An arginine on a short helix marked one side of the binding site on MC120L, a Molluscipoxvirus protein, which also took in a histidine-bearing strand and an acidic loop. The binder was an antibody Fv. All structures and binding effects described here were computed rather than measured, and may be mistaken.

Target: MFVADNTLLLLPRGTPWPSGLTAGGRVLTPFNARAYVHVAHTDEPFDVDERVPAVCMVNPTYEQLLRTCVFLRRRRWGGELRLLLERRRDAQPFCG

Starting design: VH: EVQLVESGGGLVQPGGSLRLSCAASGFDIGYFYIHWVRQAPGKGLEWVAYIRSKDGNTDYADSVKGRFTISADTSKNTAYLQMNSLRAEDTAVYYCARILAYGYGSGVGYFKYWGQGTLVTVSS VL: DIQMTQSPSSLSASVGDRVTITCRASQDIDRNLAWYQQKPGKAPKLLIYSAIFLQSGVPSRFSGSGSGTDFTLTISSLQPEDFATYYCQQYDSLPLTFGQGTKVEIK

Folding the sequences together gives this model.
């Protein structure tokens, strides 16, 4: 999965780092990612600077997606909202 | 309109104590890494400490460990730097600063938002 | 600790000059580098982050380059408001460390 350099990546807490994510010509890991992208937690407040070209949400719930859309629109941020949806191969039971 | 306003600076004798405050507005300090950065007169910038009070995450520069304590009161949206056993080399303008977006699992980053600074002078 | 060494410590320049300031890290910091401008009596102002990205509201005459250990801040055409002290800062690891500063003065 390729994201633009300087993208804001939104991850749910406790979510494993997305495999195969690339930016700036590099495969991103938790250790090198801050040099190429911004990382924040999906359910926590975050900044979005006008020069950020994209916000990429990893596996958001519908509520998280809607809340983020409202937040970005209120700030009149003009970049692109993208989703990274990692496939789930089985119907794992959910707690709750 | 993120704002940070420092207060509590002043003149103090060596061995004395002082508490600095960083009053934040425009955001909830509990979710963000708040840092203190100091600058001795005519000198460069030195990182001092950070806190993210939501998870109790703190760290300190070696030069201040054991003497300074960073804390926060989220009900007042204010961070504090308690400075004990002050030395002449602690004389500096102390800035409160916040990173733009917090890093994945750490307090490292760069500072978009700064307060105006508060002067601490440690002198006999 | 990662040491950041700036060069030169000071320089004199005229309005319209191209100014180049360098910063060297004691170890590989990837692109985890920021540049700040500071005027007397004021807090530092962020110019550049991730070595190459211009912060919002910063004029396009400022640019950054580099990766690894060697970094450069360039002002393509110096303006009167650019006379200030410039600092680099690494954020690859704690403690966060700054270069010693580069003072840009009127010739």
């Amino acid at each position: 999965m390729f994201v633009a350099d300087n993208t804001l990546l939104l991850l749910p807490r406790g979510t494993p780092w997305p495999s195969g994510l690339t930016a700036g010509g590099r495969v991103l890991t938790p250790f090198n990612a801050r040099a190429y992208v911004h990382v924040a937690h999906t359910d926590e407040p975050f900044d979005v600077d006008e020069r950020v070209p994209a916000v990429c949400m990893v596996n958001p719930t519908y509520e998280q997606l809607l809340r983020t859309c409202v937040f970005l629109r209120r700030r009149r941020w003009g970049g692109e909202l993208r989703l990274l949806l990692e496939r789930r191969r089985d119907a794992q039971p959910f707690c709750g | 309109e993120v704002q940070l306003v420092e207060s509590g600076g002043g003149l103090v004798q060596p061995g004395g104590s002082l508490r600095l405050s960083c009053a934040a507005s425009g955001f909830d300090i509990g979710y963000f890494y708040i840092h203190w950065v100091r600058q001795a007169p005519g000198k460069g910038l030195e990182w001092v400490a950070y806190i993210r009070s939501k998870d109790g995450n703190t760290d300190y520069a070696d030069s201040v460990k054991g003497r300074f304590t960073i804390s926060a009161d989220t009900s007042k949206n204010t961070a504090y730097l308690q400075m004990n056993s002050l030395r002449a080399e602690d004389t500096a303008v102390y800035y409160c600063a916040r990173i733009l977006a917090y890093g994945y699992g750490s307090g490292v980053g760069y500072f978009k938002y700064w307060g105006q600074g508060t002067l601490v002078t440690v002198s006999s | 600790d990662i040491q950041m060494t700036q060069s030169p410590s000071s320089l004199s320049a005229s309005v319209g000059d191209r100014v180049t300031i360098t910063c060297r890290a004691s170890q590989d910091i990837d692109r985890n580098l920021a540049w700040y401008q500071q005027k007397p009596g004021k807090a530092p102002k962020l110019l550049i982050y991730s070595a190459i990205f211009l912060q919002s509201g910063v004029p396009s005459r400022f640019s950054g380059s580099g990766s690894g250990t060697d970094f450069t801040l360039t002002i393509s055409s110096l303006q009167p408001e650019d006379f200030a002290t410039y600092y680099c800062q690494q954020y690859d690891s704690l403690p966060l460390t700054f270069g010693q500063g580069t003072k840009v003065e009127i010739k």

Numbering runs sequentially along each chain. Binder residues are labelled VH or VL, and unlabelled residues are the target's. Each variant was built on, and compared with, the current lead, initially the starting design.

## Variant 1: VH 31 and the VL loops

Isoleucine in place of VH Tyr31, with tyrosine, phenylalanine and glutamine in place of VL Asn32, Ser50 and Phe53, was predicted to render the binder far less potent. No reliable pose emerged. In the lead, VH Tyr31 had rested on Glu44 and Pro45, and VL Phe53 on Asp5 and Asn6. Both rings were gone, and new ones near Ala35 may have crowded the helix.

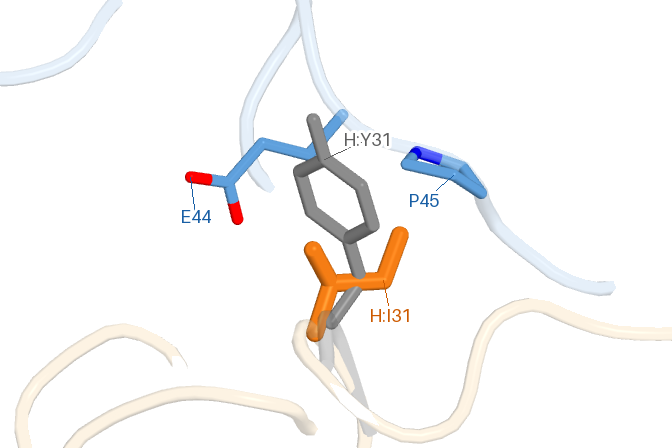
Isoleucine in place of VH Tyr31, laid onto the earlier pose near Glu44 and Pro45, with the old side chain gray, the new orange and target residues blue. The close-ups each come from a single predicted structure, whose polar contacts are dashed; the discussion ignores those that don't recur across predictions.

## Variant 2: VH 31 and VL 56

With alanine in place of VH Tyr31 and tyrosine in place of VL Ser56, predicted binding fell. Alanine reached Pro45 but not Glu44. The new tyrosine still lay against Glu50 but lacked serine's hydrogen bond to Asp49, so each change cost a contact with the acidic loop.

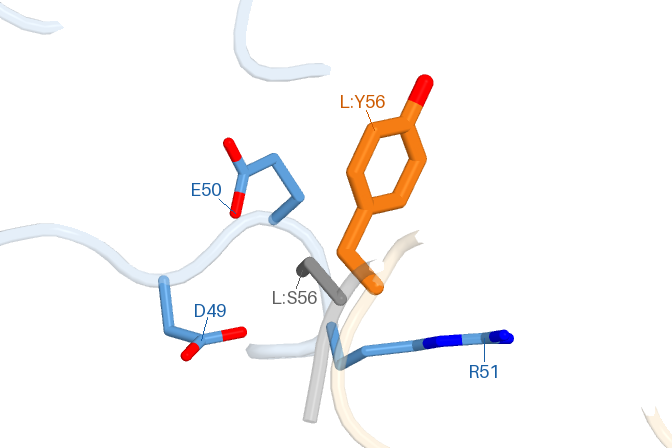
Tyrosine in place of VL Ser56, near Asp49, Glu50 and Arg51.

## Variant 3: the third loops

When introduced together, serine in place of VH Tyr102, tyrosine in place of VH Gly105 and leucine in place of VL Asp92 improved predicted binding, giving a new lead. The serine exchanged packing on Ala40 and His41 for a hydrogen bond to the Pro45 backbone. Where glycine had made no lasting contact, tyrosine packed against Pro30, Arg34 and Val39 and hydrogen-bonded to the Pro30 backbone. The leucine gave up a salt bridge to Arg34 but kept the backbone hydrogen bond. The VH gains plausibly outweighed that loss.

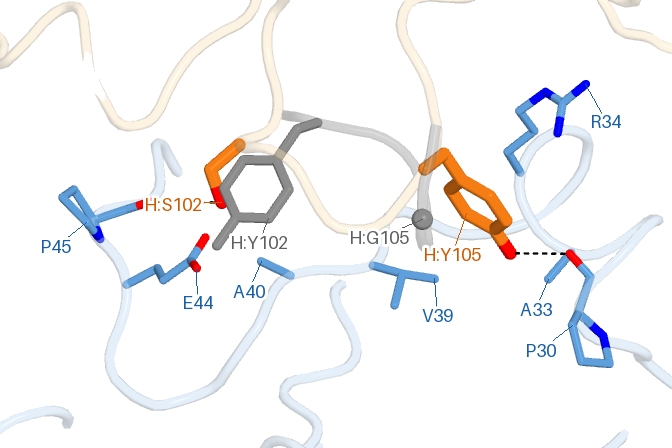
Serine in place of VH Tyr102 and tyrosine in place of VH Gly105, near Pro30, Arg34, Val39 and Pro45.

## Variant 4: VH 100 and three VL positions

For histidine in place of VH Leu100, with tyrosine, tryptophan and glutamate in place of VL Asn32, Tyr49 and Leu54, the computed verdict was severe impairment. The tyrosine gained backbone hydrogen bonds to the target's Phe31 and Asn32, and the glutamate paired with Arg51. However, histidine only grazed Asp47, tryptophan lost the hydrogen bond to Asn6, and VH Tyr105 lost its Pro30 hydrogen bond and Arg34 packing. New contacts apparently came at the expense of established ones.

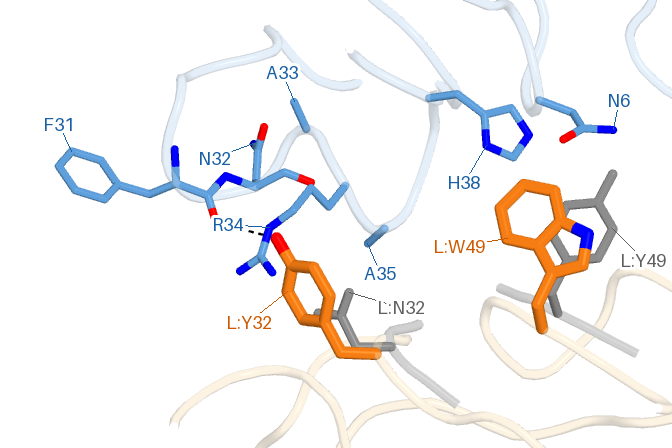
Tyrosine and tryptophan in place of VL Asn32 and Tyr49, near Asn6, Phe31, Arg34 and His38.

## Variant 5: four VH positions

Tryptophan, threonine, methionine and serine in place of VH Phe32, Ala101, Val108 and Gly109 were predicted to make the binder more potent, and all were carried forward. The larger indole lay on Phe46 and Asp47, where phenylalanine had met Pro45. Threonine packed on His38, whereas alanine had merely brushed Val39. Methionine kept valine's contact with Arg34, and serine, like glycine, made no steady contact. Fuller packing was a likely cause, though no change was tested alone.

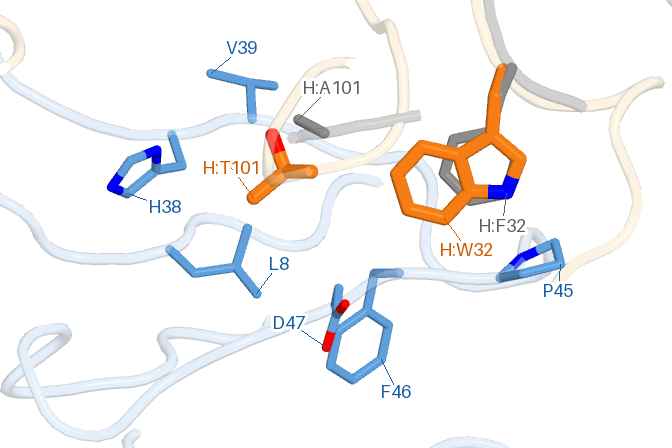
Tryptophan and threonine in place of VH Phe32 and Ala101, near His38, Phe46 and Asp47.

## Variant 6: VH 100 and VL 54

With phenylalanine in place of VH Leu100 and asparagine in place of VL Leu54, predicted binding rose, and this became the current lead. VH Leu100 had by then only skimmed the target, but the ring packed against His38, Asp47, Val48 and Val52, suggesting an underfilled, partly hydrophobic recess. Asparagine traded packing on Arg51 for a backbone hydrogen bond to it. Hydrogen bonds from VH Tyr113 and VL Gln55 lapsed, while VL Ser56 gained one to Glu50.

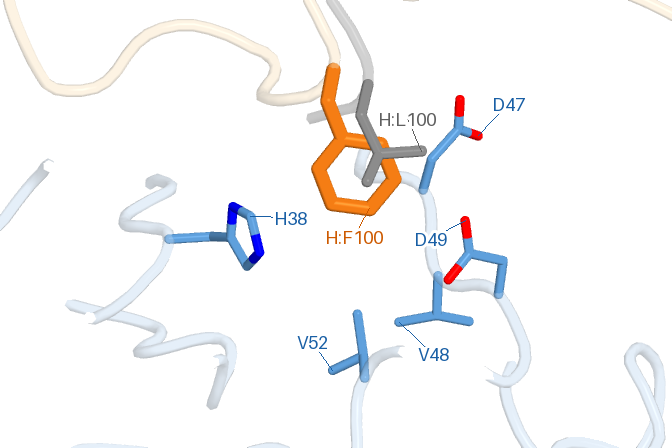
Phenylalanine in place of VH Leu100, near His38, Asp47, Val48 and Val52.

## Variant 7: around the helix

Once introduced, tryptophan in place of VH Tyr105, with lysine and proline in place of VL Arg31 and Leu92, impaired predicted binding. Tryptophan still packed on Arg34 and Val39 but, lacking the hydroxyl, made no bond to Pro30. Lysine kept the charge yet lost arginine's salt bridge to Asp5 and hydrogen bond to the Ala35 backbone. Proline lost the backbone bond to Arg34. Similar size or charge did not preserve these directional contacts.

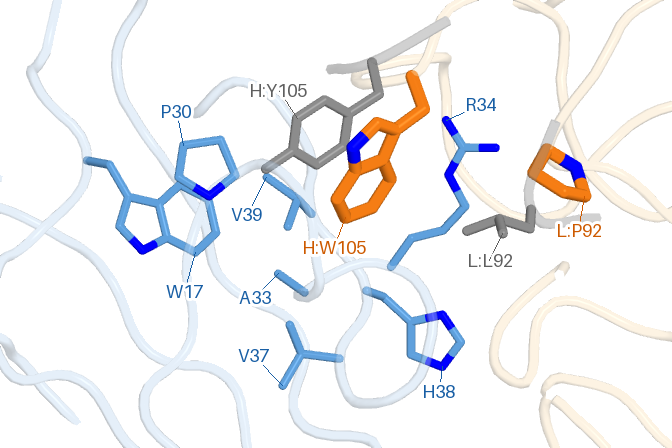
Tryptophan in place of VH Tyr105 and proline in place of VL Leu92, near Pro30, Arg34 and Val39.

## Variant 8: CDR-H3 and VL 50

With asparagine, tyrosine and threonine in place of VH Arg98, Gly103 and Tyr105, and glycine in place of VL Ser50, the forecast was marked impairment. The pose was uncertain. The changes removed the charge that had paired with Asp47 and the ring beside Pro30, and added bulk near His41, any of which could have mattered.

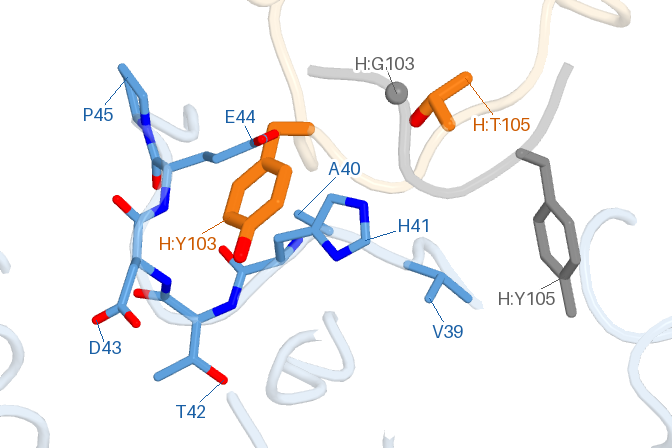
Tyrosine and threonine in place of VH Gly103 and Tyr105, laid onto the earlier pose near Val39, Ala40 and His41.

## Variant 9: three tyrosines and an arginine

Histidine in place of VH Tyr104, with leucine, leucine and methionine in place of VL Arg31, Tyr49 and Tyr91, was expected to leave the binder much less potent. The smaller, more polar histidine kept His41 but lost the hydrophobic Leu11 and Val39. The aliphatic VL replacements forfeited polar links to Asp5, Ala35, Asn6 and Arg34, and new contacts elsewhere did not appear to compensate.

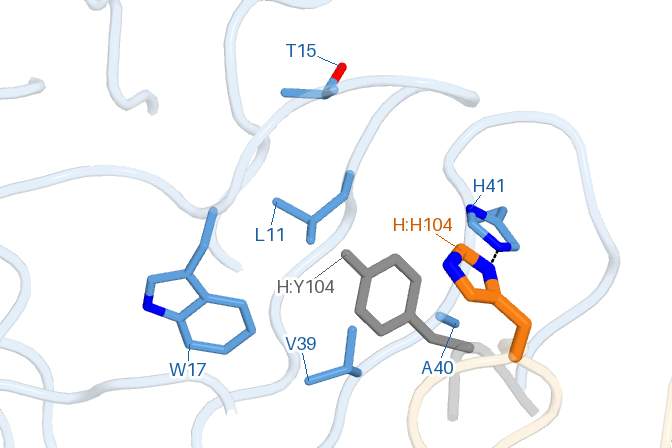
Histidine in place of VH Tyr104, near Leu11, Val39 and His41.

## Variant 10: VH 52 and the VL loops

With alanine in place of VH Arg52, and threonine, asparagine and tyrosine in place of VL Arg31, Ser50 and Phe53, predicted binding fell steeply. No pose was dependable. The two arginines had formed salt bridges with Glu44 and Asp5, so lost charge pairing was a plausible explanation.

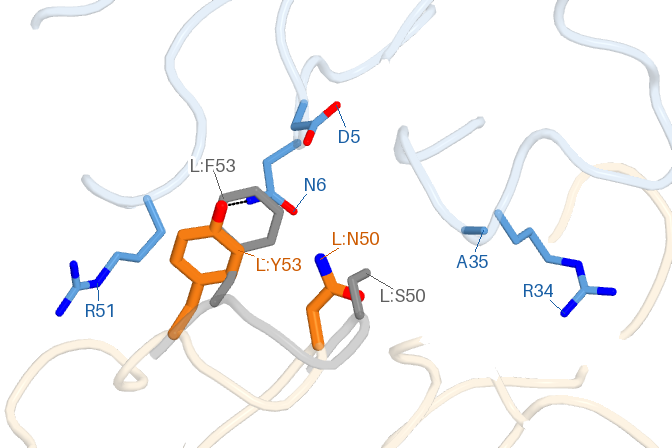
Asparagine and tyrosine in place of VL Ser50 and Phe53, near Asp5, Asn6 and Ala35.

## Variant 11: VH 31 and VL 54

Introducing asparagine in place of VH Tyr31 and tryptophan in place of VL Asn54 weakened modelled binding. Like alanine earlier, asparagine touched Pro45 without reaching Glu44. The bulky tryptophan hardly met Arg51 and lost the backbone hydrogen bond. Other VH residues engaged Glu44, but VL Arg31 parted from Asp5.

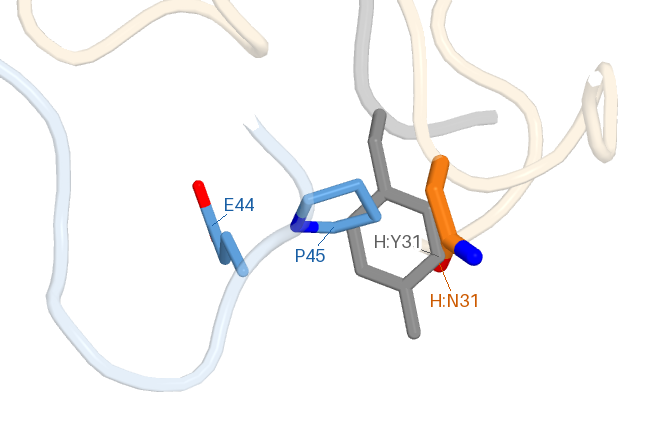
Asparagine in place of VH Tyr31, near Glu44 and Pro45.

## Variant 12: VH 100 and VL 91

For glutamate in place of VH Phe100 and proline in place of VL Tyr91, the prediction was a large impairment. The complex could not be modelled with confidence. A carboxylate would be ill suited to a recess lined by valines and Asp47, and proline may have distorted the backbone that had hydrogen-bonded to Arg34.

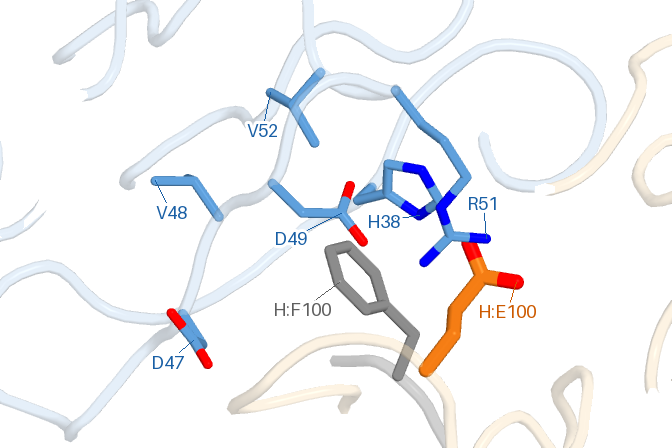
Glutamate in place of VH Phe100, near His38, Asp47, Val48 and Val52.

## Variant 13: three tyrosines

Isoleucine and methionine in place of VH Tyr31 and Tyr105, with histidine in place of VL Tyr91, were computed to render the binder far less potent. Isoleucine retained only Pro45. Methionine scarcely touched Arg34 and left Pro30 and Val39, suggesting that a flexible chain could not stand in for the ring. Histidine preserved the backbone bond to Arg34.

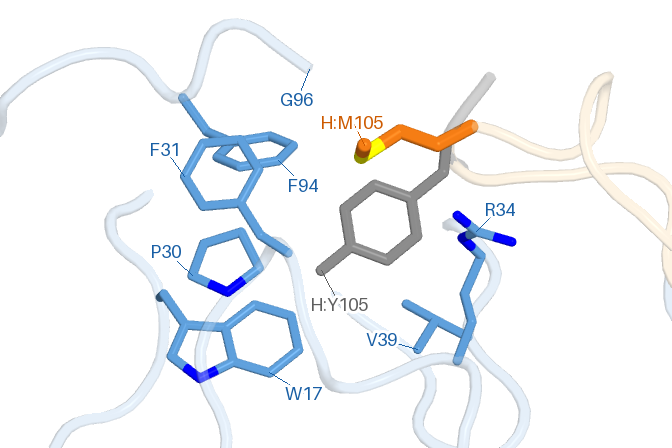
Methionine in place of VH Tyr105, near Pro30, Arg34 and Val39.

## Variant 14: VH 98 and VL 53

With glutamate in place of VH Arg98 and tyrosine in place of VL Phe53, expected binding dropped sharply. No credible pose was found. Reversing the charge opposite Asp47 would turn a salt bridge into repulsion. That seemed likelier to matter than a hydroxyl added near Asp5 and Asn6, but the two were not separated.

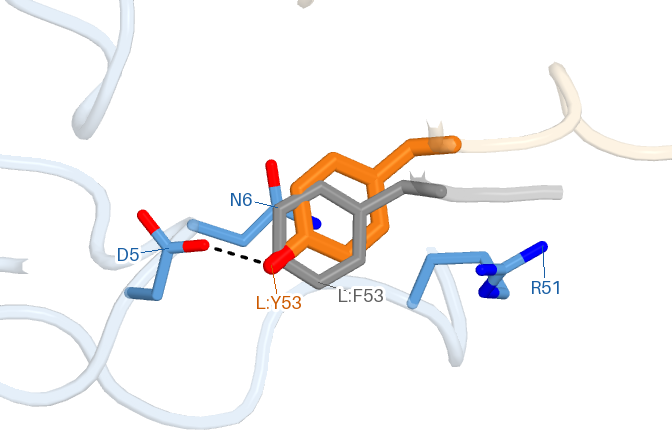
Tyrosine in place of VL Phe53, near Asp5, Asn6 and Arg51.

## Variant 15: three aromatic positions

When introduced, histidine and tryptophan in place of VH Trp32 and Phe100, with threonine in place of VL Tyr49, impaired predicted binding. Tryptophan kept all of phenylalanine's partners, so the cost may have lain elsewhere. Histidine held Pro45 but lost Phe46, the short threonine reached neither Asn6 nor His38, and VH Arg98 lost its salt bridge to Asp47.

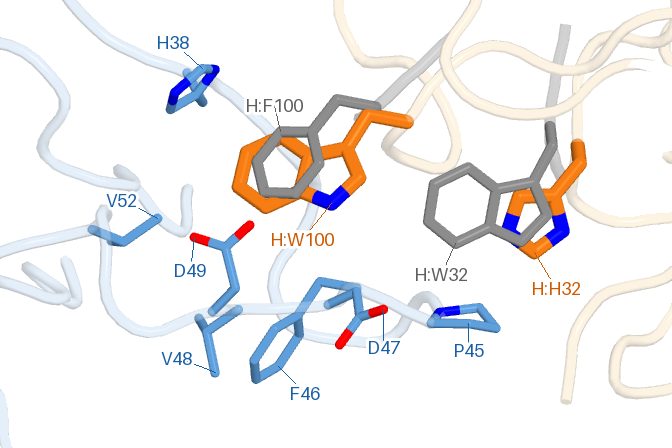
Histidine and tryptophan in place of VH Trp32 and Phe100, near His38, Pro45, Phe46 and Val52.

## Variant 16: CDR-H3 rings and VL 50

With valine, isoleucine and serine in place of VH Phe100, Tyr104 and Tyr110, and leucine in place of VL Ser50, the computed verdict was impairment. Valine was apparently too short to fill the recess, and isoleucine met Ala40 and His41 but not Leu11 or Val39. Serine lost only a glancing contact with His38. Leucine gained packing on Asn6 and Ala35, seemingly too little to offset the rest.

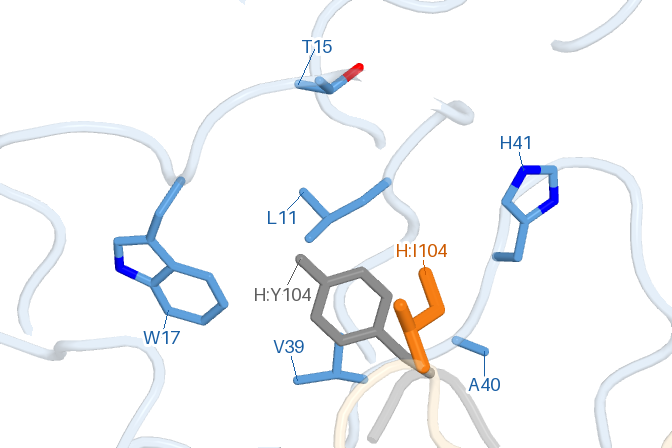
Isoleucine in place of VH Tyr104, near Leu11, Val39, Ala40 and His41.

## Variant 17: two positions in each chain

Histidine and isoleucine in place of VH Tyr31 and Tyr105, with glutamate and tryptophan in place of VL Asn32 and Leu92, were predicted to leave the binder far less potent. Histidine hydrogen-bonded to Glu44, glutamate formed a salt bridge with Arg34, and tryptophan packed on the target's Phe31. Yet isoleucine abandoned all of tyrosine's contacts, and VH Arg52 lost Glu44. Those losses probably dominated.

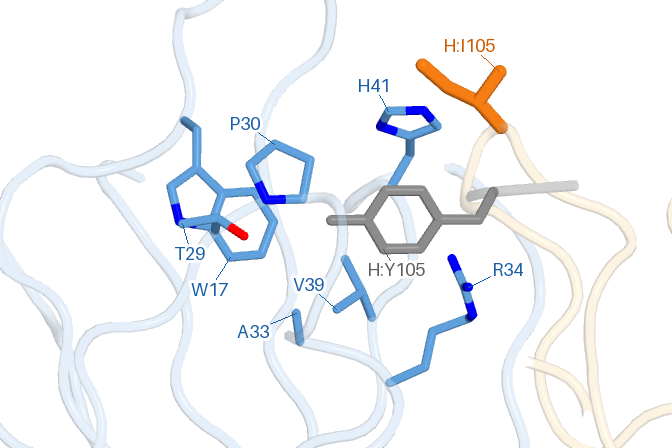
Isoleucine in place of VH Tyr105, near Pro30, Arg34, Val39 and His41.

## Variant 18: four previously changed positions

With tyrosine in place of both VH Trp32 and Ser102, and leucine and aspartate in place of VL Asn54 and Leu92, predicted binding fell greatly. VH Tyr32 lost Phe46, while VH Tyr102 returned to Ala40 and His41 and gave up the Pro45 backbone bond. Leucine regained packing on Arg51, but aspartate did not recover its Arg34 salt bridge. Contacts from VH Arg52 and Thr101 also lapsed. These shifts only partly explained so large a drop.

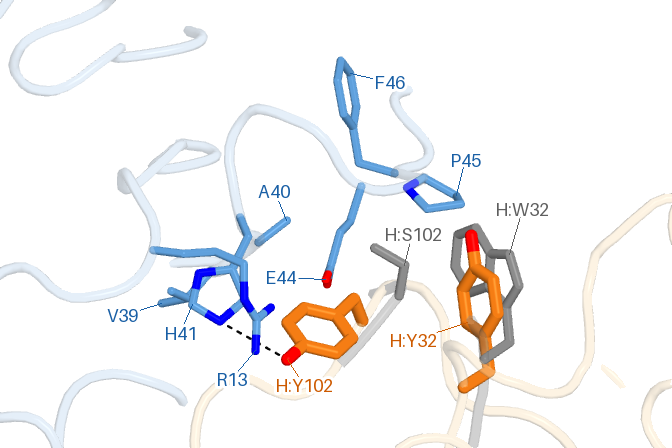
Tyrosine in place of VH Trp32 and Ser102, near Ala40, His41, Pro45 and Phe46.

## The overall lead and the site's preferences

The best design was variant 6, which included the changes of variants 3 and 5. It had a confidently modelled interface and was predicted to bind far better than the starting design.

Final design: VH: EVQLVESGGGLVQPGGSLRLSCAASGFDIGYWYIHWVRQAPGKGLEWVAYIRSKDGNTDYADSVKGRFTISADTSKNTAYLQMNSLRAEDTAVYYCARIFTSGYYSGMSYFKYWGQGTLVTVSS VL: DIQMTQSPSSLSASVGDRVTITCRASQDIDRNLAWYQQKPGKAPKLLIYSAIFNQSGVPSRFSGSGSGTDFTLTISSLQPEDFATYYCQQYLSLPLTFGQGTKVEIK

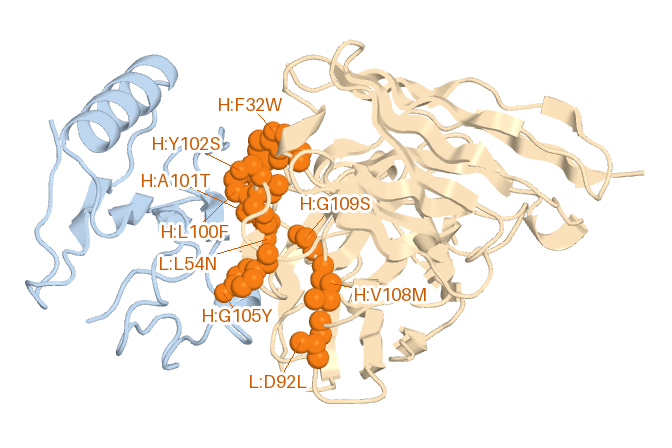
The final complex, with the target pale blue, the binder pale orange and side chains that differ from the start as orange spheres.

Since changes always came in groups, individual preferences remained inferences. The predictions favored aromatic packing from VH: phenylalanine at 100 against His38, Val48 and Val52, tyrosine at 104 on Leu11 and Val39, and tyrosine at 105 for its ring and its bond to Pro30. Along the acidic loop they favored tyrosine at VH 31, tryptophan at 32 and a small hydrogen-bonding serine at 102, with threonine at 101 against His38.

They also favored arginines at VH 52, VH 98 and VL 31, facing Glu44, Asp47 and Asp5, and tyrosine at VL 49 for Asn6. Arg34 was best met by packing and by backbone hydrogen bonds from VL 91 and 92, with no evident need for a salt bridge. The predictions weighed against acidic side chains near Asp47, proline at VL 91 or 92, replacing the central rings with smaller or aliphatic groups, and added bulk at VL 32 or 50.